Scientist: The site on this bacterial [ribosomal protein bS18]-alanine N-acetyltransferase mixes aromatic rings, acidic side chains and exposed strand backbone. A binder has to cover the greasy parts while giving partners to the polar groups it buries. We begin with a 72-residue minibinder.

Target: MLPEHLDEVLKIEEVSFPSPWKKQTYLNELLFNNFAHYFVCMLKGSVIGYMGMWIVIDEGHITTIAVAPEYRGKRIAEKMLNFAADYAKKWGAVKLVLEVRVSNLSAQKLYRRMGFKNIGIRKEYYSDSREDAIVMLKPIGNIDEEN

Starting binder: MRLEDVLRALERGEFTYGQSLERLEAHERAVRRALARARRPSPRLRRALREVRAASSQVMDQARRDEGLFRA

Predicted structure:
């Protein structure tokens, strides 16, 4: 993801999340966060999806993932998650972690199919709705016993 | 820099979450390198590893609450 992609990213953002990020949030991540890795999925020169994560030591922490509405149901999110797993593994990560709304059953089903497992709940995690988050983990390498 | 100094600088707003994690990552790499070079088990180095990992987890938990960035 480059700053030049952000206008298209923000169009997808506005229709994907109840509390959309602003352009400055993306710019701060792209320019000033060395742990942040953001990707775009391109089709015929257009942004059709994006995702981001923080890779910290041996853990990849997924920040966001979205697909343009017209490209949903075409396994774009699956392809981005596979790419993220491979990328994080190259950086020494042994697991991926994410939060997902308890009401987002379709995303939970996707994450389970991709090898994520429910490891807990963060109560009232989403400030806009006070909805709980399910915390999910996918092993992508050898996990140390002291973890 | 000590772990306590990193956490204190974060609390004071002198470090961002990313800046704090960068320093904690460098500290963990140093401890893991020392563990890899040790010819015998080192309880001191294993304790240092647990401490730096606990500090990193604390910073990540705080970032999740304050930044709203972890929303997949």
């Amino acid at each position: 993801m480059l700053p030049e992609h952000l206008d298209e990213v923000l169009k997808i953002e506005e229709v994907s999340f109840p509390s959309p990020w602003k352009k400055q949030t993306y710019l701060n991540e792209l320019l000033f966060n060395n742990f942040a890795h953001y990707f775009v999925c391109m089709l015929k020169g257009s942004v059709i999806g994006y995702m981001g994560m923080w890779i910290v030591i041996d853990e990849g922490h997924i920040t966001t993932i979205a697909v343009a509405p017209e490209y949903r149901g075409k396994r774009i999110a699956e392809k981005m998650l596979n790419f993220a797993a491979d990328y994080a593994k190259k950086w020494g990560a042994v697991k991926l972690v994410l939060e997902v709304r308890v009401s987002n059953l379709s995303a939970q089903k996707l994450y389970r199919r991709m090898g994520f497992k429910n490891i807990g709940i963060r109560k009232e995690y989403y400030s806009d709705s006070r909805e709980d988050a399910i915390v999910m983990l996918k092993p992508i390498g050898n996990i140390d016993e002291e973890n | 820099m000590r772990l306590e100094d990193v956490l204190r600088a974060l609390e004071r707003g002198e470090f961002t979450y990313g800046q704090s994690l960068e320093r904690l990552e460098a500290h963990e790499r140093a401890v893991r390198r020392a563990l890899a070079r040790a010819r015998r088990p080192s309880p001191r180095l294993r304790r240092a590893l647990r401490e730096v990992r606990a500090a990193s987890s604390q910073v990540m938990d705080q970032a999740r609450r304050d930044e709203g960035l972890f929303r997949a």

How do they meet?

Colleague: All structures and outcomes here are computed, so verdicts on binding describe predicted interfaces that no experiment supports. The binder's second helix lies against target F35, W54, V56 and I57. Its third helix pairs charges with target D58, E59, E99 and R122, then leads into a tail, L69 to A72, that reaches target W21 and T63. Each candidate is built on the best design so far, the reference, and compared with it.

Scientist: Describe how the candidate with A63→I and R71→M binds.

Colleague: It is predicted to bind far more weakly than the reference. Binder A63, in the third helix, rests on target W54, while R71 forms a salt bridge with target E13 and hydrogen bonds with Y26 and T64. Methionine cannot replace those bonds, and isoleucine may crowd W54, but the candidate has no reliable placement and the edits cannot be separated.

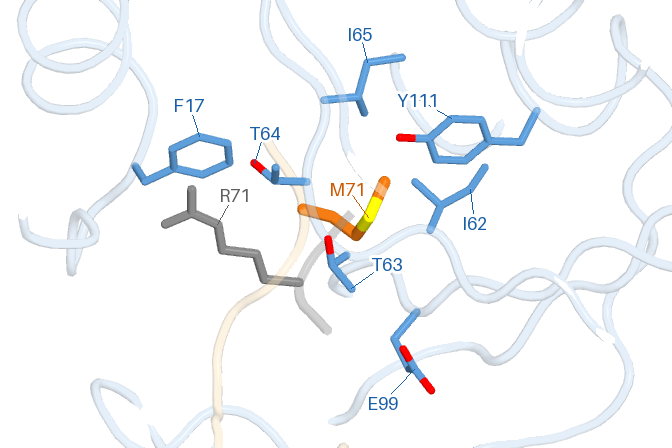
R71→M near target F17, T63 and T64, with the old side chain gray, the new one orange and target residues blue. These views use one predicted model apiece and draw its polar contacts as dashes; the text follows the consensus of the predictions, so the two can differ.

Scientist: Would you expect G68→F to help the binder engage?

Colleague: No, it should hinder engagement, by the predictions. Binder G68 starts the tail and just grazes target W21. No dependable structure emerges with phenylalanine; the turn may need glycine's flexibility or small size.

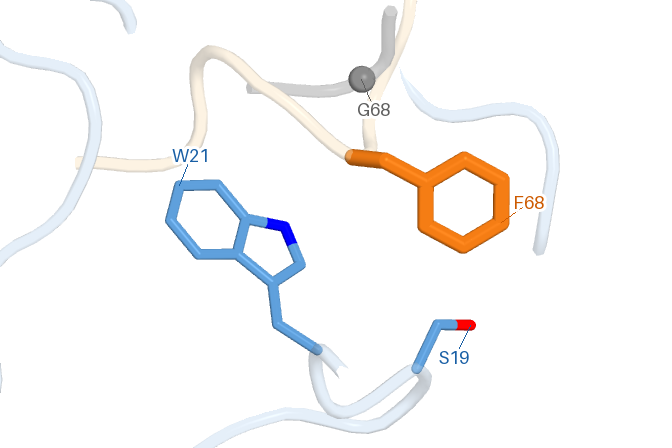
G68→F beside target S19 and W21.

Scientist: How should R53→M with F70→R be ranked?

Colleague: Below the reference in predicted binding. Binder R53, in the third helix, pairs with target D58 and E59, and F70 nestles against target W54, H61 and T63. The candidate gives up both a complementary charge and an aromatic ring. Its position is uncertain, and either loss could matter.

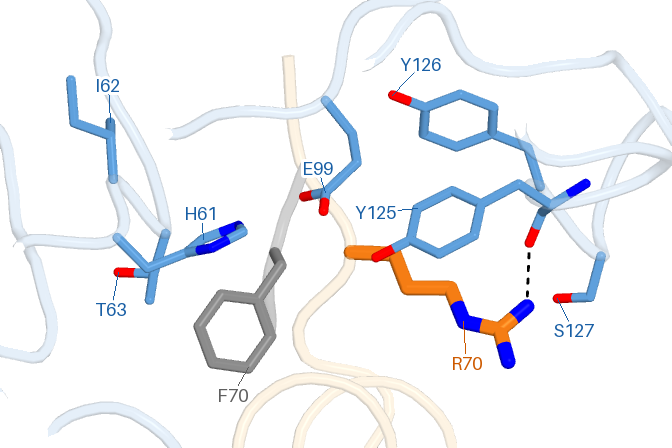
F70→R among target H61, T63, E99 and Y125.

Scientist: Rate F70→M together with R71→N.

Colleague: Very harmful to predicted binding. Methionine stays hydrophobic but lacks the flat ring that meets target W54 and H61. Asparagine is neutral and probably too short to reach target E13 as arginine does. That is inference, since the new contacts cannot be trusted.

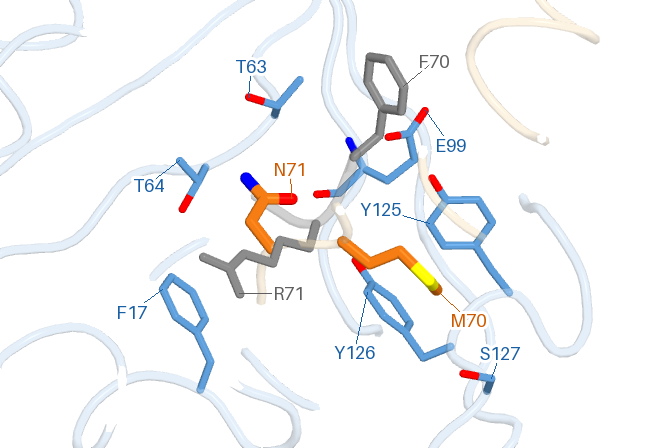
F70→M and R71→N near target F17, T63, T64 and Y125.

Scientist: If we swap in E4→R and L69→Y, does the binder hold on differently?

Colleague: Yes, its predicted hold weakens. Binder E4, in the first helix, has no lasting target contact, whereas L69 lies against target W21 and W54. A bulky tyrosine fitting poorly there is the likelier cause, though the candidate's placement is unresolved and the charge reversal could contribute.

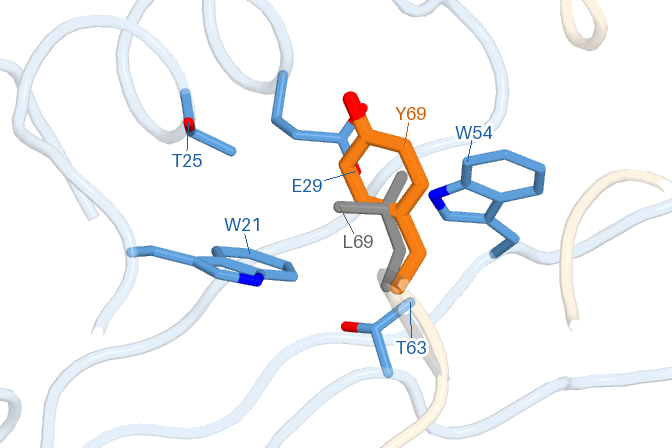
L69→Y near target W21, E29 and W54.

Scientist: If the binder carried L49→R and L69→Q, would binding get stronger?

Colleague: No, it is expected to stay about the same, so neither edit is kept. Glutamine leaves the two tryptophans and hydrogen-bonds to target S127. Position 49 in the third helix, previously without a steady partner, now brushes target E145, E146 and N147. Binder S57 also gains a hydrogen bond to target E59, while binder F70 loses target H61. New polar contacts may offset lost packing.

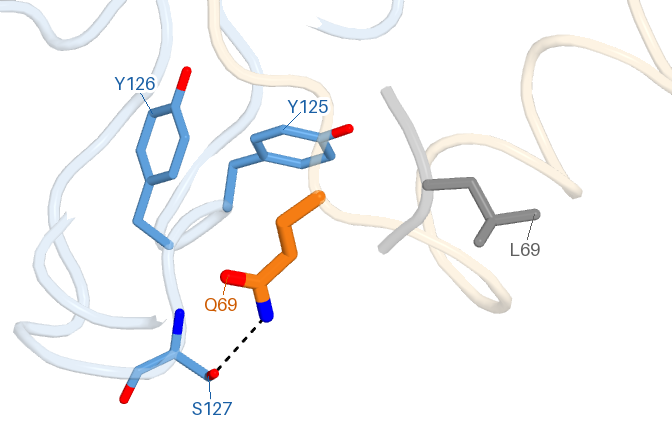
L69→Q near target Y125, Y126 and S127, with the old binder overlaid on the new pose.

Scientist: How does the candidate with E25→D and F70→T bind?

Colleague: Far more weakly than the reference, as modelled. Binder E25, in the second helix, touches target F35 and I57 and hydrogen-bonds to the I57 backbone. Aspartate shortens that reach, and threonine offers much less surface than F70 to target W54 and H61. With no credible arrangement to inspect, both edits are suspects.

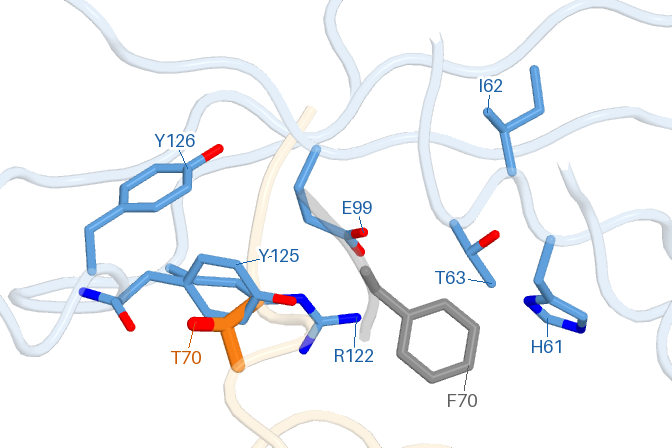
F70→T near target H61, T63 and Y125, with the candidate overlaid on the earlier design's pose.

Scientist: Would L69→T alone help engagement?

Colleague: No, it is predicted to hinder it greatly, and the binder finds no settled position. Threonine is short and branches next to the backbone. It may neither cover target W21 and W54 like leucine nor reach another partner like glutamine.

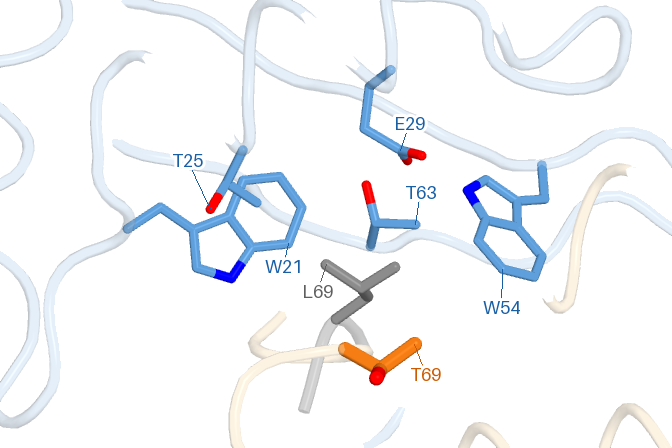
L69→T near target W21, T25 and W54.

Scientist: Where does G18→R with E25→D rank?

Colleague: Above the reference in predicted binding, so both edits carry forward. In the second helix, G18 only skims target F35, whereas arginine reaches out to lie against target N33. Binder D25 still touches target F35 and I57 but loses the backbone hydrogen bond, and binder L21 loses target W54 and V56. Arginine's added surface or greater helix preference may help, though neither edit is isolated. Since D25 is tolerated here, F70→T looks the likelier cause of the earlier setback.

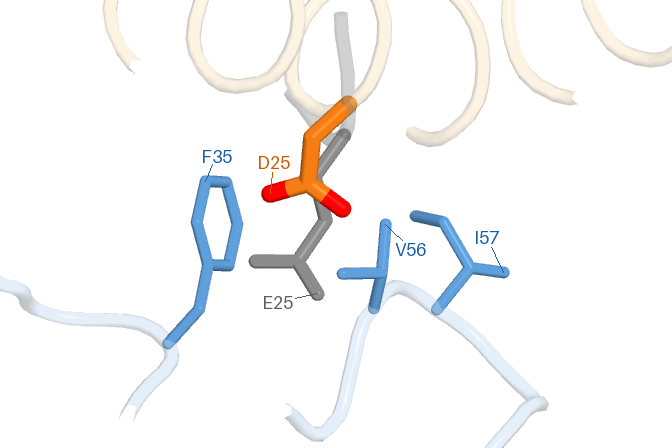
E25→D beside target F35, V56 and I57.

Scientist: Rate F70→W combined with A72→L.

Colleague: Most likely very harmful, going by the predictions. The binder's terminal A72 sits against target I62, and its backbone hydrogen-bonds to target Y111 and the backbones of T63 and E99. Enlarging both it and the ring at 70 could push the tail out of register, but there is no reliable structure to confirm that.

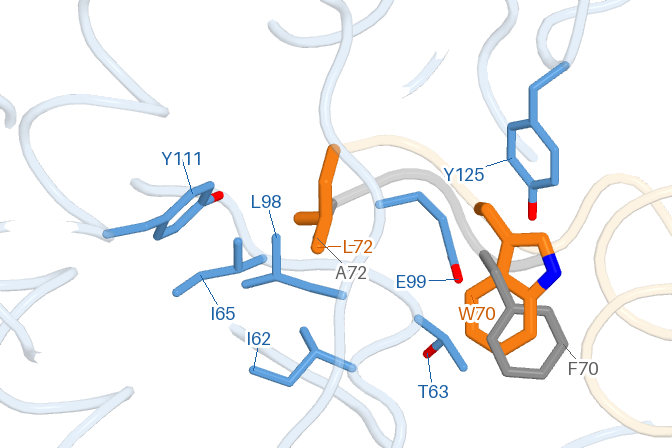
F70→W and A72→L near target I62, T63, E99 and Y111.

Scientist: Swap in G68→W and R71→T. Does the hold change?

Colleague: Yes, the binder loses much of its predicted hold. Threonine cannot reproduce arginine's long reach across target F17 and W21 or its charge pairing with E13, and tryptophan adds bulk where glycine hardly meets W21. Either might dislodge the tail; the new contacts are undetermined.

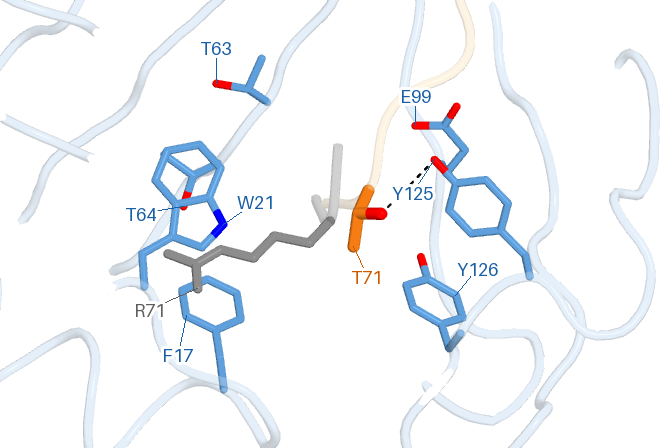
R71→T near target F17, W21 and T64.

Scientist: Would R64→M with F70→K strengthen binding?

Colleague: No, it is expected to weaken instead. Binder R64, in the third helix, has a salt bridge to target E99 and a hydrogen bond to H61; methionine trades these for packing against W54, H61 and T63. Those are the former partners of F70, whose replacement lysine lies along target Y125 and Y126. Binder R71 also loses its hydrogen bonds to target Y26 and T64. The repacking apparently fails to repay the lost polar bonds.

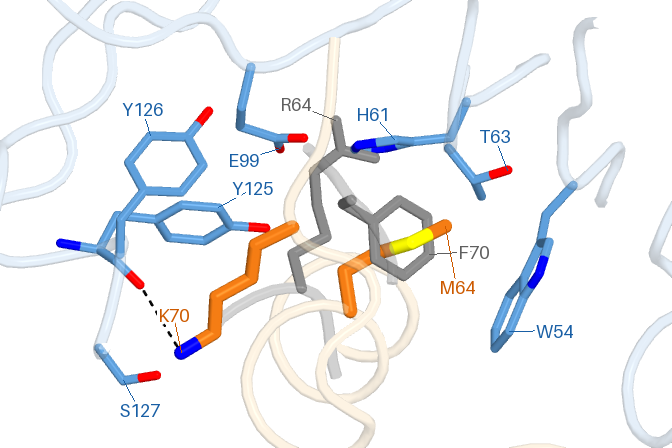
R64→M and F70→K among target W54, H61, E99, Y125 and Y126.

Scientist: Describe binding with R71→L alone.

Colleague: It is computed to be far weaker than the reference, with no trustworthy placement. Leucine could in principle cover some of target F17 and W21, but offers nothing polar to E13, Y26 or T64. This single edit suggests that position 71 needs arginine's length and charged tip, beyond mere hydrophobic bulk.

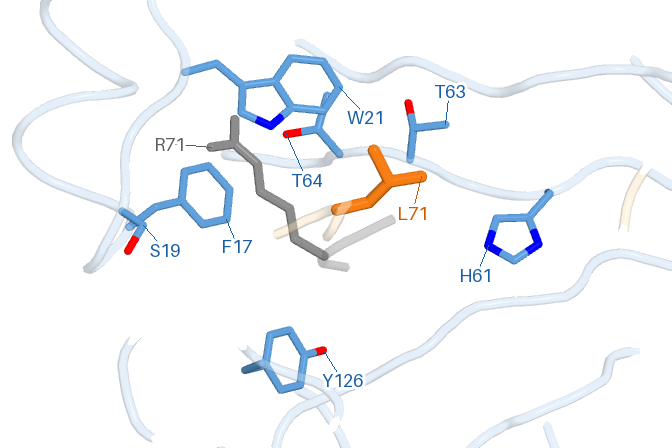
R71→L near target F17, W21, T63 and T64.

Scientist: Would you expect E22→R to help engagement?

Colleague: Yes, it is predicted to help greatly, and this becomes the reference. Both side chains lie against target F35 from the second helix, so the local contact does not explain the gain. Elsewhere, binder L21 regains target W54 and V56 and binder R53 settles against target D58, while binder D25 loses target I57. The charge reversal may seat the helices better on this rather acidic site.

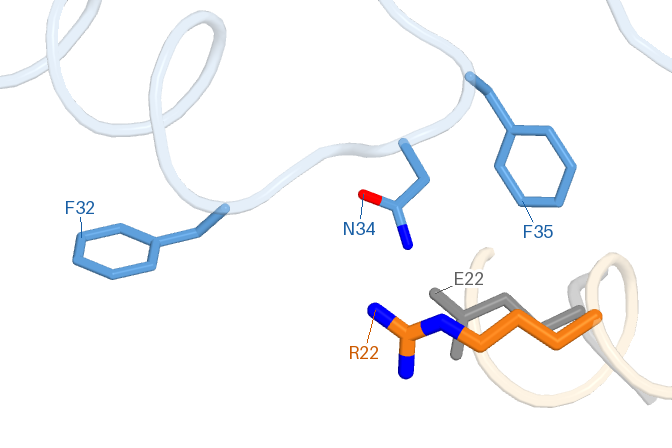
E22→R beside target F32, N34 and F35.

Scientist: How should S57→R with G68→W rank?

Colleague: Far below the reference in predicted binding. In the third helix, position 57 exchanges a hydrogen bond to target E59 for a salt bridge with D58. Binder W68 now covers target S19 and W21, with a backbone hydrogen bond to the latter. But binder R18, E28 and R53 lose packing against target W54, I57 and D58, respectively. Attractive local contacts may come at the expense of the wider fit.

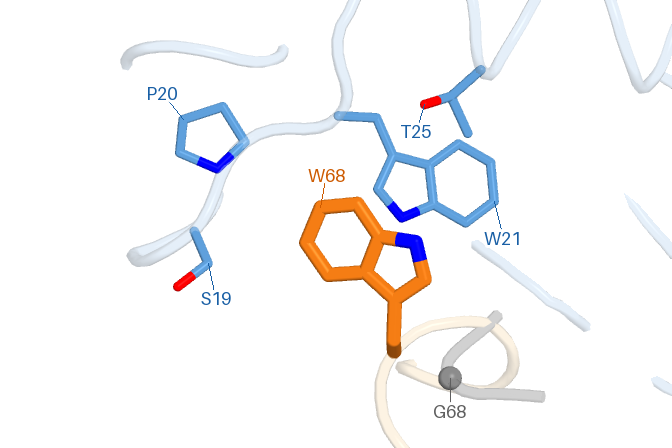
G68→W beside target S19, P20 and W21.

Scientist: Rate R46→K plus L69→K.

Colleague: Very harmful, the predictions suggest, and no clear binding arrangement emerges. Binder R46, in the third helix, has no persistent partner in the reference, and lysine keeps its charge. Suspicion therefore falls more on position 69, where a charge replaces the leucine against target W21 and W54.

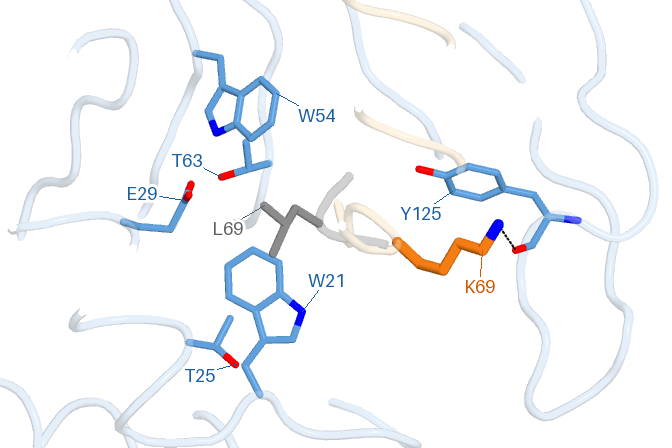
L69→K near target W21, E29 and W54.

Scientist: With E51→L, does the binder hold on any differently?

Colleague: Yes, its modelled hold is weaker. Neither side chain at this third-helix position keeps contact with the target, so the contacts leave the result unexplained.

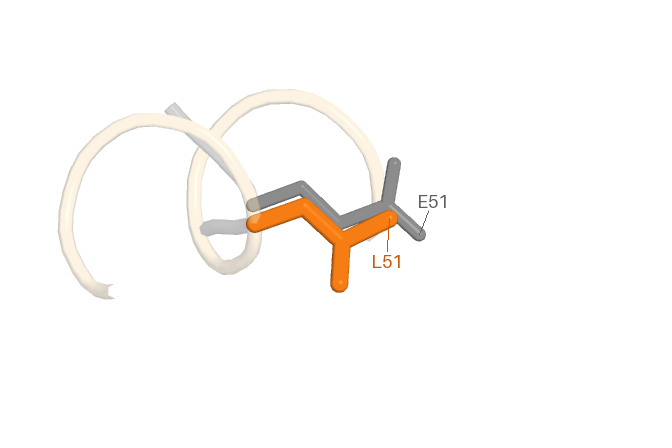
E51→L, with no target residue close enough to be drawn.

Scientist: Which design comes out best overall?

Colleague: The one carrying G18→R, E22→R and E25→D, all in the second helix. Its predicted binding is far better than the starting binder's, and its interface is modelled with confidence.

Final binder: MRLEDVLRALERGEFTYRQSLRRLDAHERAVRRALARARRPSPRLRRALREVRAASSQVMDQARRDEGLFRA

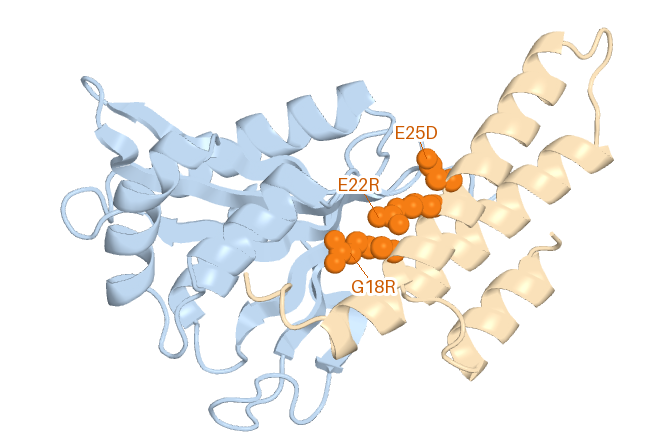
The final complex, with the target pale blue, the binder pale orange and the side chains that differ from the start as orange spheres.

Scientist: So what does this target want from a binder?

Colleague: The predictions favor a closely fitted tail. Arginine at 71 has the clearest support, spanning target F17 and W21 and bonding to E13, Y26 and T64. Leucine suits 69, against target W21 and W54, although glutamine is tolerated alongside L49→R. Phenylalanine at 70 and a small residue at 72, whose backbone pairs with the target's strands, also look preferable, on evidence from combined edits only.

Along the helices, the favored design pairs binder R53, D61 and R64 with target D58, R122 and E99, and sets hydrophobic L21 and M60 against target W54 and V56. Near target N33 and F35, the predictions favor arginine over glutamate at 22, and R18 together with D25.

They argue against large aromatics at 68, threonine and probably tyrosine or lysine at 69, and neutral replacements at 71. They also caution against gaining one contact by loosening several others, or assuming that a residue off the interface, such as binder E51, is free to change.